Engineer: How does a small helical binder grip a surface that mixes exposed hydrophobic side chains with acidic and basic ones? Our target is a bacterial protein containing a colicin E3-like ribonuclease domain.

Target: MIAEVQQERSGCAILFHPHEGENNLTRLPIPKPSILDECDYLGAFSGERRWRSLDCKRLYTWDSLHGEIEVFNARGKHLGSVDPVTGALLKDAVRGRTIDV

Starting binder: QMTAEERLAEVIRENPDKYREGEEILARYLREVRALGSVTRREAAEILDRFRAEMERAGVPPLIGDVAFFALSRLARALLQ

Co-folded model of the target and the binder:
């Protein structure tokens, strides 16, 4: 069960050069499927989309620069970043990183 | 330079008893949710919260427990009323 989730991971990132005189250097889309499909979308807060786990204990945002999901507890403290397909931890919590709840 | 899959595999290799215990807990919860057949959002949230607490009490590493949580969440969401 757990290993099967891992096997369906795929990644394809396309890097765009900033030659158009607009926008960011790279924006990675949310993969399909992703663990955010199992979450409730809450809308955008200060321009950043936010999701919540079904048990209401975790909040998520999409880091389009790194292609990762940032994870926060319900009080807005950062818990780390996770892989969008599997939910597996990629990076530990960053001290002092928060979102407004 | 480890991928998420390589990190997970290492944690599983280093914690075989906790991985087995986590799989057993997950299997029990999957059977519980299937037996209910449908759930309200409140019921799903309570079941998932209990699941997370049980995984924590068993000492299942968070890297294993979080993957298992989304597996259970997928089923619960499919059965929402």
């Amino acid at each position: 069960m757990i290993a099967e989730v891992q096997q369906e991971r795929s990644g394809c990132a396309i890097l765009f050069h900033p030659h158009e005189g607009e926008n960011n250097l790279t924006r990675l889309p949310i993969p399909k499927p992703s663990i955010l499909d199992e979450c409730d979308y809450l809308g955008a807060f200060s321009g950043e989309r936010r999701w919540r786990s079904l048990d209401c204990k975790r909040l998520y945002t999409w880091d389009s620069l790194h292609g990762e999901i940032e994870v926060f507890n319900a009080r807005g403290k950062h818990l780390g970043s996770v892989d969008p397909v599997t939910g597996a931890l990629l990076k530990d919590a960053v001290r002092g990183r928060t979102i407004d709840v | 330079q480890m991928t998420a899959e390589e990190r997970l595999a290492e944690v599983i290799r280093e914690n075989p008893d906790k991985y087995r215990e986590g799989e057993e807990i997950l299997a029990r919860y999957l059977r519980e949710v299937r037996a209910l057949g449908s759930v309200t959002r409140r019921e799903a949230a309570e079941i998932l919260d209990r699941f997370r607490a049980e995984m924590e009490r068993a000492g299942v590493p968070p890297l294993i427990g979080d993957v298992a949580f989304f597996a259970l969440s997928r089923l619960a969401r499919a059965l929402l009323q």

Analyst: It has to cover the nonpolar patches while giving nearby charges a partner or access to water. All structures and binding effects here are computed, and none is measured. Each mutant is compared with the baseline, the best design so far.

Engineer: What happens with Arg41→Glu and Phe70→Trp in the binder?

Analyst: The mutant ranks far worse, with no reliable binding pose. In the baseline, Arg41 forms a salt bridge with target Asp40, which glutamate would repel. Phe70 rests against target Ile35 and Tyr60, where tryptophan may be too bulky. Either substitution could be responsible.

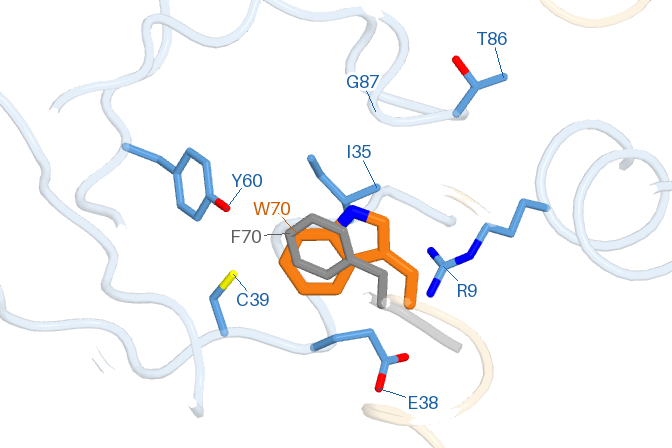
Phe70→Trp near target Ile35 and Tyr60, with the old side chain gray, the new one orange and target residues blue. Only one of the repeated predictions is pictured each time, with dashes for its possible hydrogen bonds; the text goes by what most predictions agree on, which may be fewer bonds.

Engineer: And Glu23→Asn with Leu48→Lys?

Analyst: A large predicted loss, leaving the pose uncertain. Glu23, in helix 2, has no lasting target contact. Leu48, in helix 3, lies against target Leu54 and Asp55, and lysine may cover that leucine poorly.

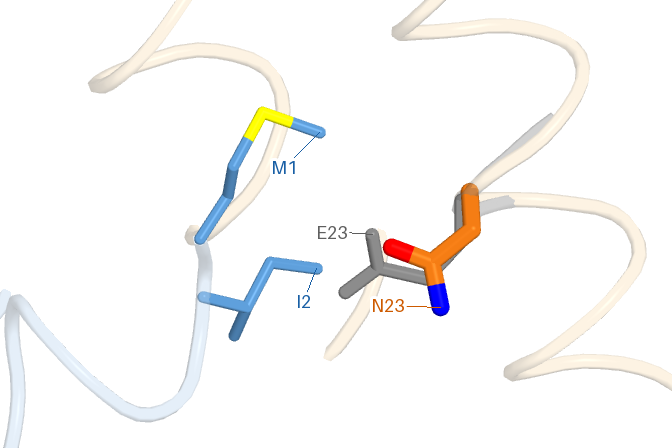
Glu23→Asn, overlaid on the baseline pose, with target Met1 and Ile2.

Engineer: How about Leu26→Val and Phe70→Leu?

Analyst: They are predicted to destabilize the complex greatly, and no dependable pose emerges. Leu26 makes no steady target contact. Leucine at 70 stays hydrophobic but lacks the flat ring that may suit target Ile35 and Tyr60.

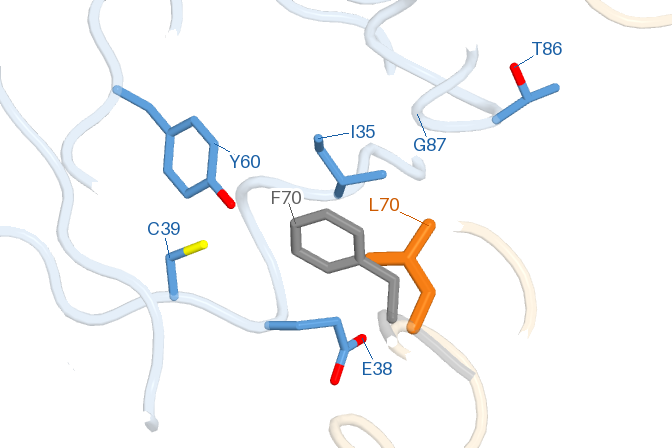
Phe70→Leu beside target Ile35 and Tyr60.

Engineer: What of Ala45→Asp with Phe70→Ile?

Analyst: This mutant is predicted to bind far more weakly, its placement unresolved. Ala45 touches target Asp55, so aspartate could bring like charges together. Isoleucine also removes the ring at 70, so the causes can't be separated.

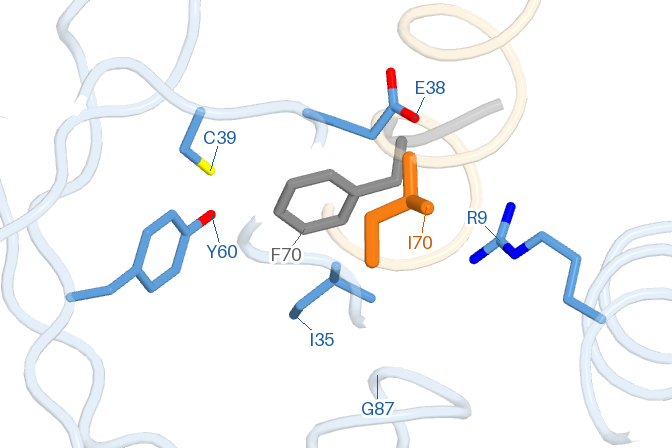
Phe70→Ile near target Ile35 and Tyr60.

Engineer: Suppose we take Leu48→Arg and Arg74→His?

Analyst: That is predicted to be very harmful, and the pose becomes unreliable. Arginine puts a charge where Leu48 covers target Leu54. Histidine, shorter and mostly neutral, probably can't keep Arg74's salt bridge to target Glu38.

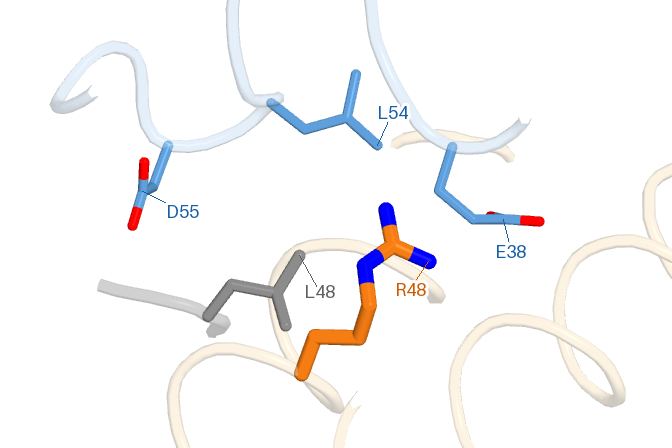
Leu48→Arg with target Glu38, Leu54 and Asp55.

Engineer: How do Glu5→His and Ser73→Tyr fare?

Analyst: Far worse in the ranking, without a trustworthy pose. Glu5, in helix 1, has no regular target partner. Ser73, in helix 4, only grazes target Glu38 and Leu54, and there may be no room for a ring.

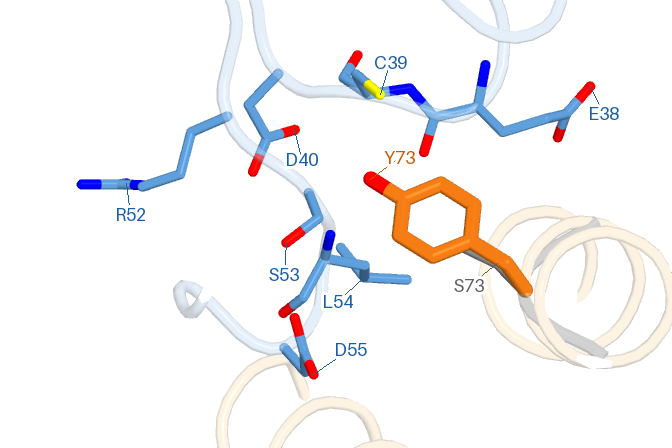
Ser73→Tyr, overlaid on the baseline pose, near target Glu38 and Leu54.

Engineer: What about Arg41→Tyr plus Asp66→His?

Analyst: The predicted loss is large, with no clear docking. Tyrosine gives up the charge that pairs Arg41 with target Asp40. Asp66 just brushes target Gly87, and histidine might crowd that loop.

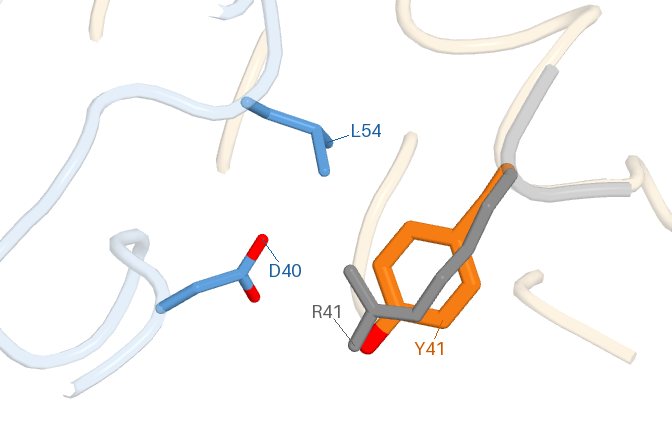
Arg41→Tyr beside target Asp40 and Leu54.

Engineer: And Asp66→Ile with Phe70→Arg?

Analyst: Predicted binding is much weaker, and the pose is in doubt. Arginine brings a charge to the hydrophobic contact with target Ile35 and Tyr60, while branched isoleucine may fit badly beside target Gly87.

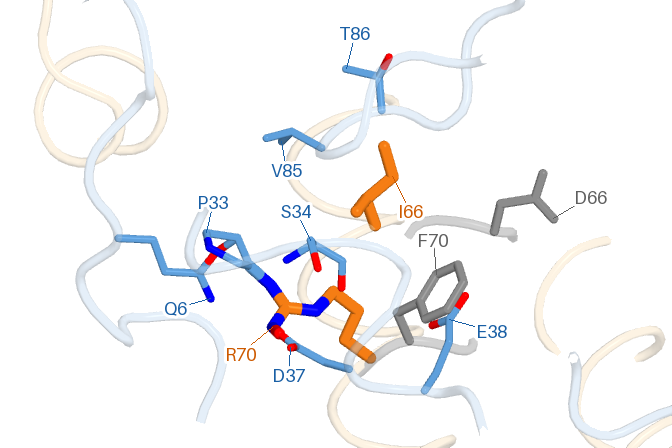
Phe70→Arg and Asp66→Ile, with target residues including Asp37, Glu38 and Thr86.

Engineer: What comes of Ile12→Ala and Asp66→Asn?

Analyst: A large predicted gain, making this the baseline. Position 12 has no steady target contact either way. Asn66 lightly touches target Val82 and Leu89 as well as Gly87. Binder Phe70 gains contact with Gly87, while binder Leu63 loses its packing against Leu89. Shedding a charge at similar size plausibly suits this largely nonpolar patch, though Ala12 may contribute.

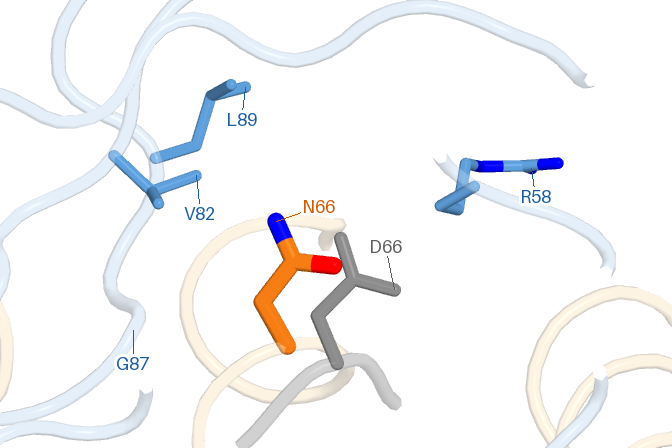
Asp66→Asn among target Arg58, Val82, Gly87 and Leu89.

Engineer: From there, Pro62→Gln and Leu63→Ala?

Analyst: The pair is predicted to be harmless, ranking about level, and the baseline stays. Like proline, Gln62 skims target Leu89, and it adds a faint contact with Leu79. Ala63 only brushes target Ala88 and Leu89, where leucine sat firmly against Ala88. Bulk at 63 seems dispensable, unless glutamine compensates.

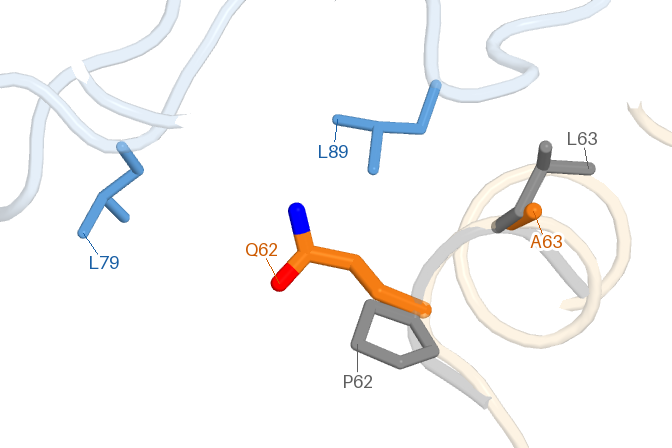
Leu63→Ala and Pro62→Gln near target Leu79 and Leu89, with the old binder overlaid on the new pose.

Engineer: What do Ser73→Arg and Arg77→Tyr do?

Analyst: They rank far worse, yielding no credible pose. Arg77 lies along target Glu38 and forms a salt bridge with Asp40, which tyrosine cannot do. Arginine at 73 keeps a positive charge nearby but, like tyrosine there, may be too large.

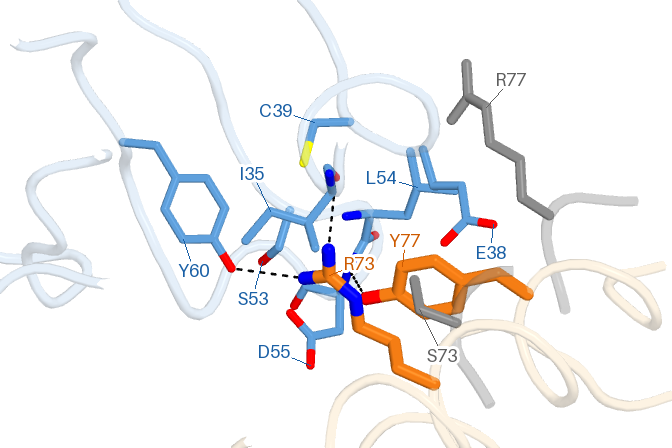
Arg77→Tyr and Ser73→Arg near target Glu38, Leu54 and Asp55.

Engineer: How about Leu36→Lys with Asp49→Gln?

Analyst: This mutant is predicted to bind more tightly and becomes the baseline. Asp49, in helix 3, sat close to the like charge of target Asp55. Gln49 hydrogen-bonds to that residue's backbone and nestles against it and target Lys57. Trading repulsion for a hydrogen bond is a likely explanation, although Lys36, with no steady target contact, isn't tested separately.

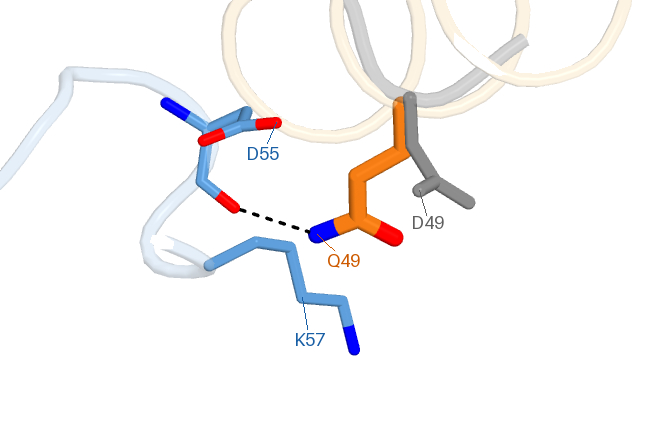
Asp49→Gln with target Asp55 and Lys57.

Engineer: And Arg42→Glu with Asn66→Leu?

Analyst: Together they are predicted to destabilize the complex severely, leaving no settled pose. Leucine removes the polar amide beside target Val82, Gly87 and Leu89, so a nonpolar neighborhood may not call for a nonpolar residue. Arg42 has no lasting target contact, but reversing its charge could still matter near an acidic surface.

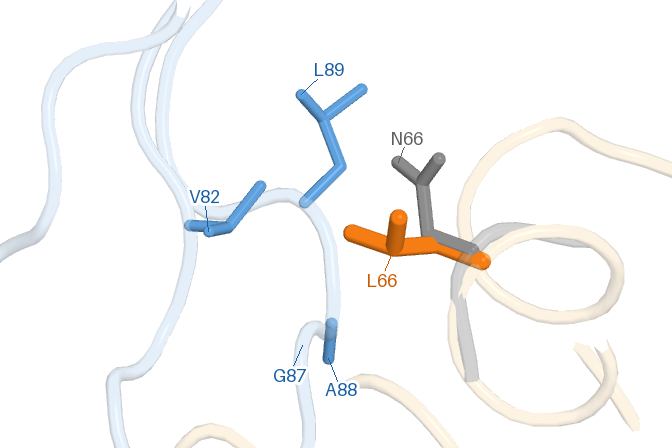
Asn66→Leu, overlaid on the baseline pose, by target Val82, Gly87 and Leu89.

Engineer: What is predicted for Ala4→Arg and Leu48→Asn?

Analyst: A heavy loss, with the binder's position uncertain. Ala4 sits against target Asp83, where arginine offers an opposite charge but may not fit. Asparagine at 48 would give up hydrophobic cover of target Leu54.

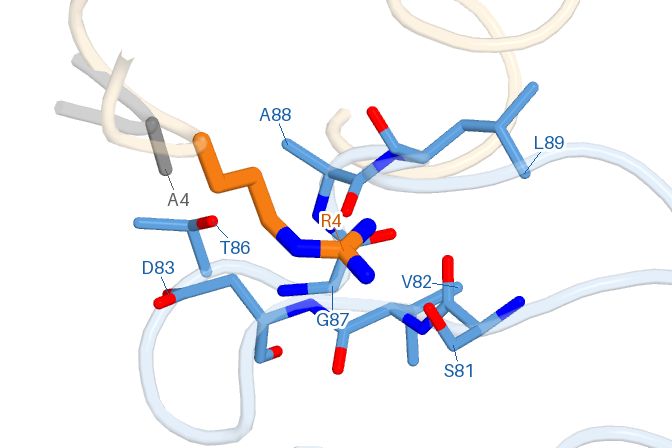
Ala4→Arg, overlaid on the baseline pose, near target Asp83 and Thr86.

Engineer: What about Leu63→Ile and Ala71→Arg?

Analyst: They are predicted to be helpful, and both enter the baseline. Ile63 leans on target Ala88 as leucine did, and position 71, also in helix 4, has no steady target contact before or after. These contacts don't explain the gain.

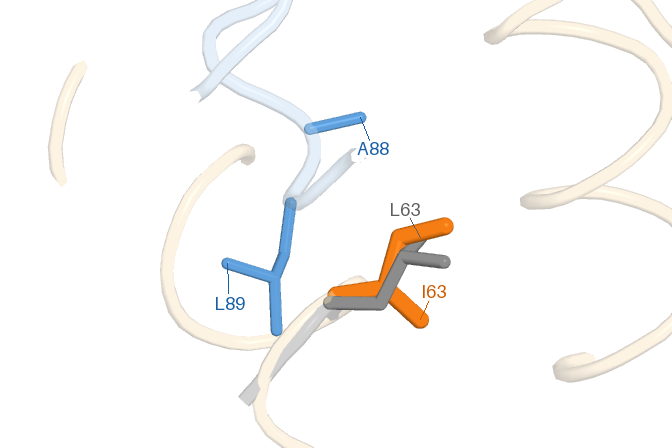
Leu63→Ile beside target Ala88 and Leu89.

Engineer: How do Gln49→Tyr and Asn66→Tyr compare?

Analyst: The mutant ranks far worse and has no convincing pose. Tyrosine at 49 probably loses glutamine's hydrogen bond to the target Asp55 backbone. At 66, the ring may crowd target Gly87 and its neighbors.

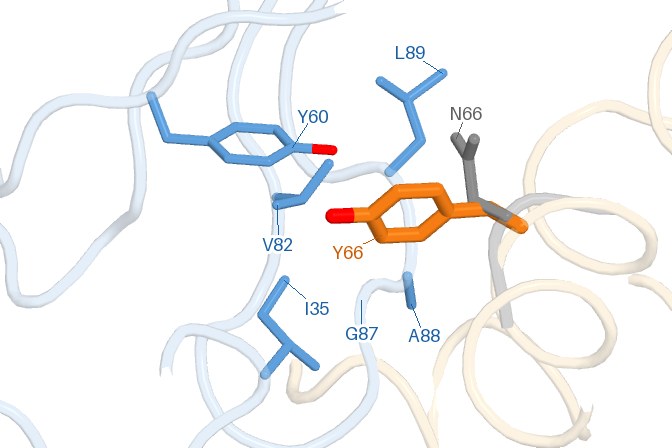
Asn66→Tyr, overlaid on the baseline pose, near target Val82, Gly87 and Leu89.

Engineer: And Arg7→Met with Leu48→Asn?

Analyst: Much weaker predicted binding, with the pose undetermined. Arg7 touches target Leu90 and hydrogen-bonds to its backbone, a bond methionine's side chain can't donate. Asn48 again removes the leucine facing target Leu54, though it never appears alone.

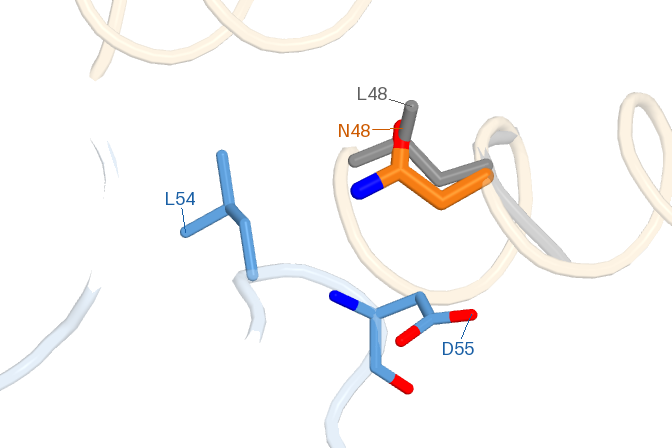
Leu48→Asn, overlaid on the baseline pose, with target Leu54 and Asp55.

Engineer: Which design ranks best overall?

Analyst: The one carrying Ile12→Ala, Leu36→Lys, Asp49→Gln, Leu63→Ile, Asp66→Asn and Ala71→Arg. It ranks far better than the start, with a confidently predicted interface.

Its sequence: QMTAEERLAEVARENPDKYREGEEILARYLREVRAKGSVTRREAAEILQRFRAEMERAGVPPIIGNVAFFRLSRLARALLQ

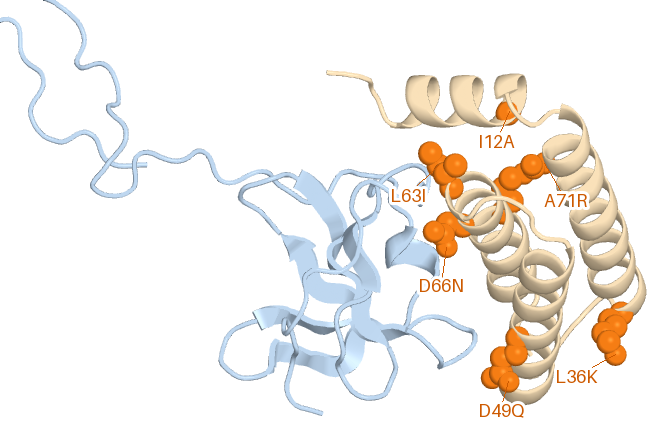
The whole final complex, with the target pale blue, the binder pale orange and side chains that differ from the start as orange spheres.

Engineer: So what does this target want from a binder?

Analyst: Substitutions came in pairs, so each preference is an inference. The predictions favor a hydrophobic center, with binder Phe70 against target Ile35 and Tyr60, and binder Leu48 against target Leu54. Binder Ile63 and Val67 meet target Ala88, though 63 appears tolerant.

Around that center, they favor arginines at binder positions 41 and 77 for target Asp40, 74 for Glu38, 52 for Asp55, and 7 for the Leu90 backbone. Neutral amides are preferred to aspartate at binder positions 49 and 66, and small residues seem to suit 4, 45 and 73.

They argue against acids facing target Asp40 or Asp55, polar or charged replacements for binder Leu48, swapping out binder Phe70 even for another hydrophobic residue, and large or hydrophobic side chains at binder position 66.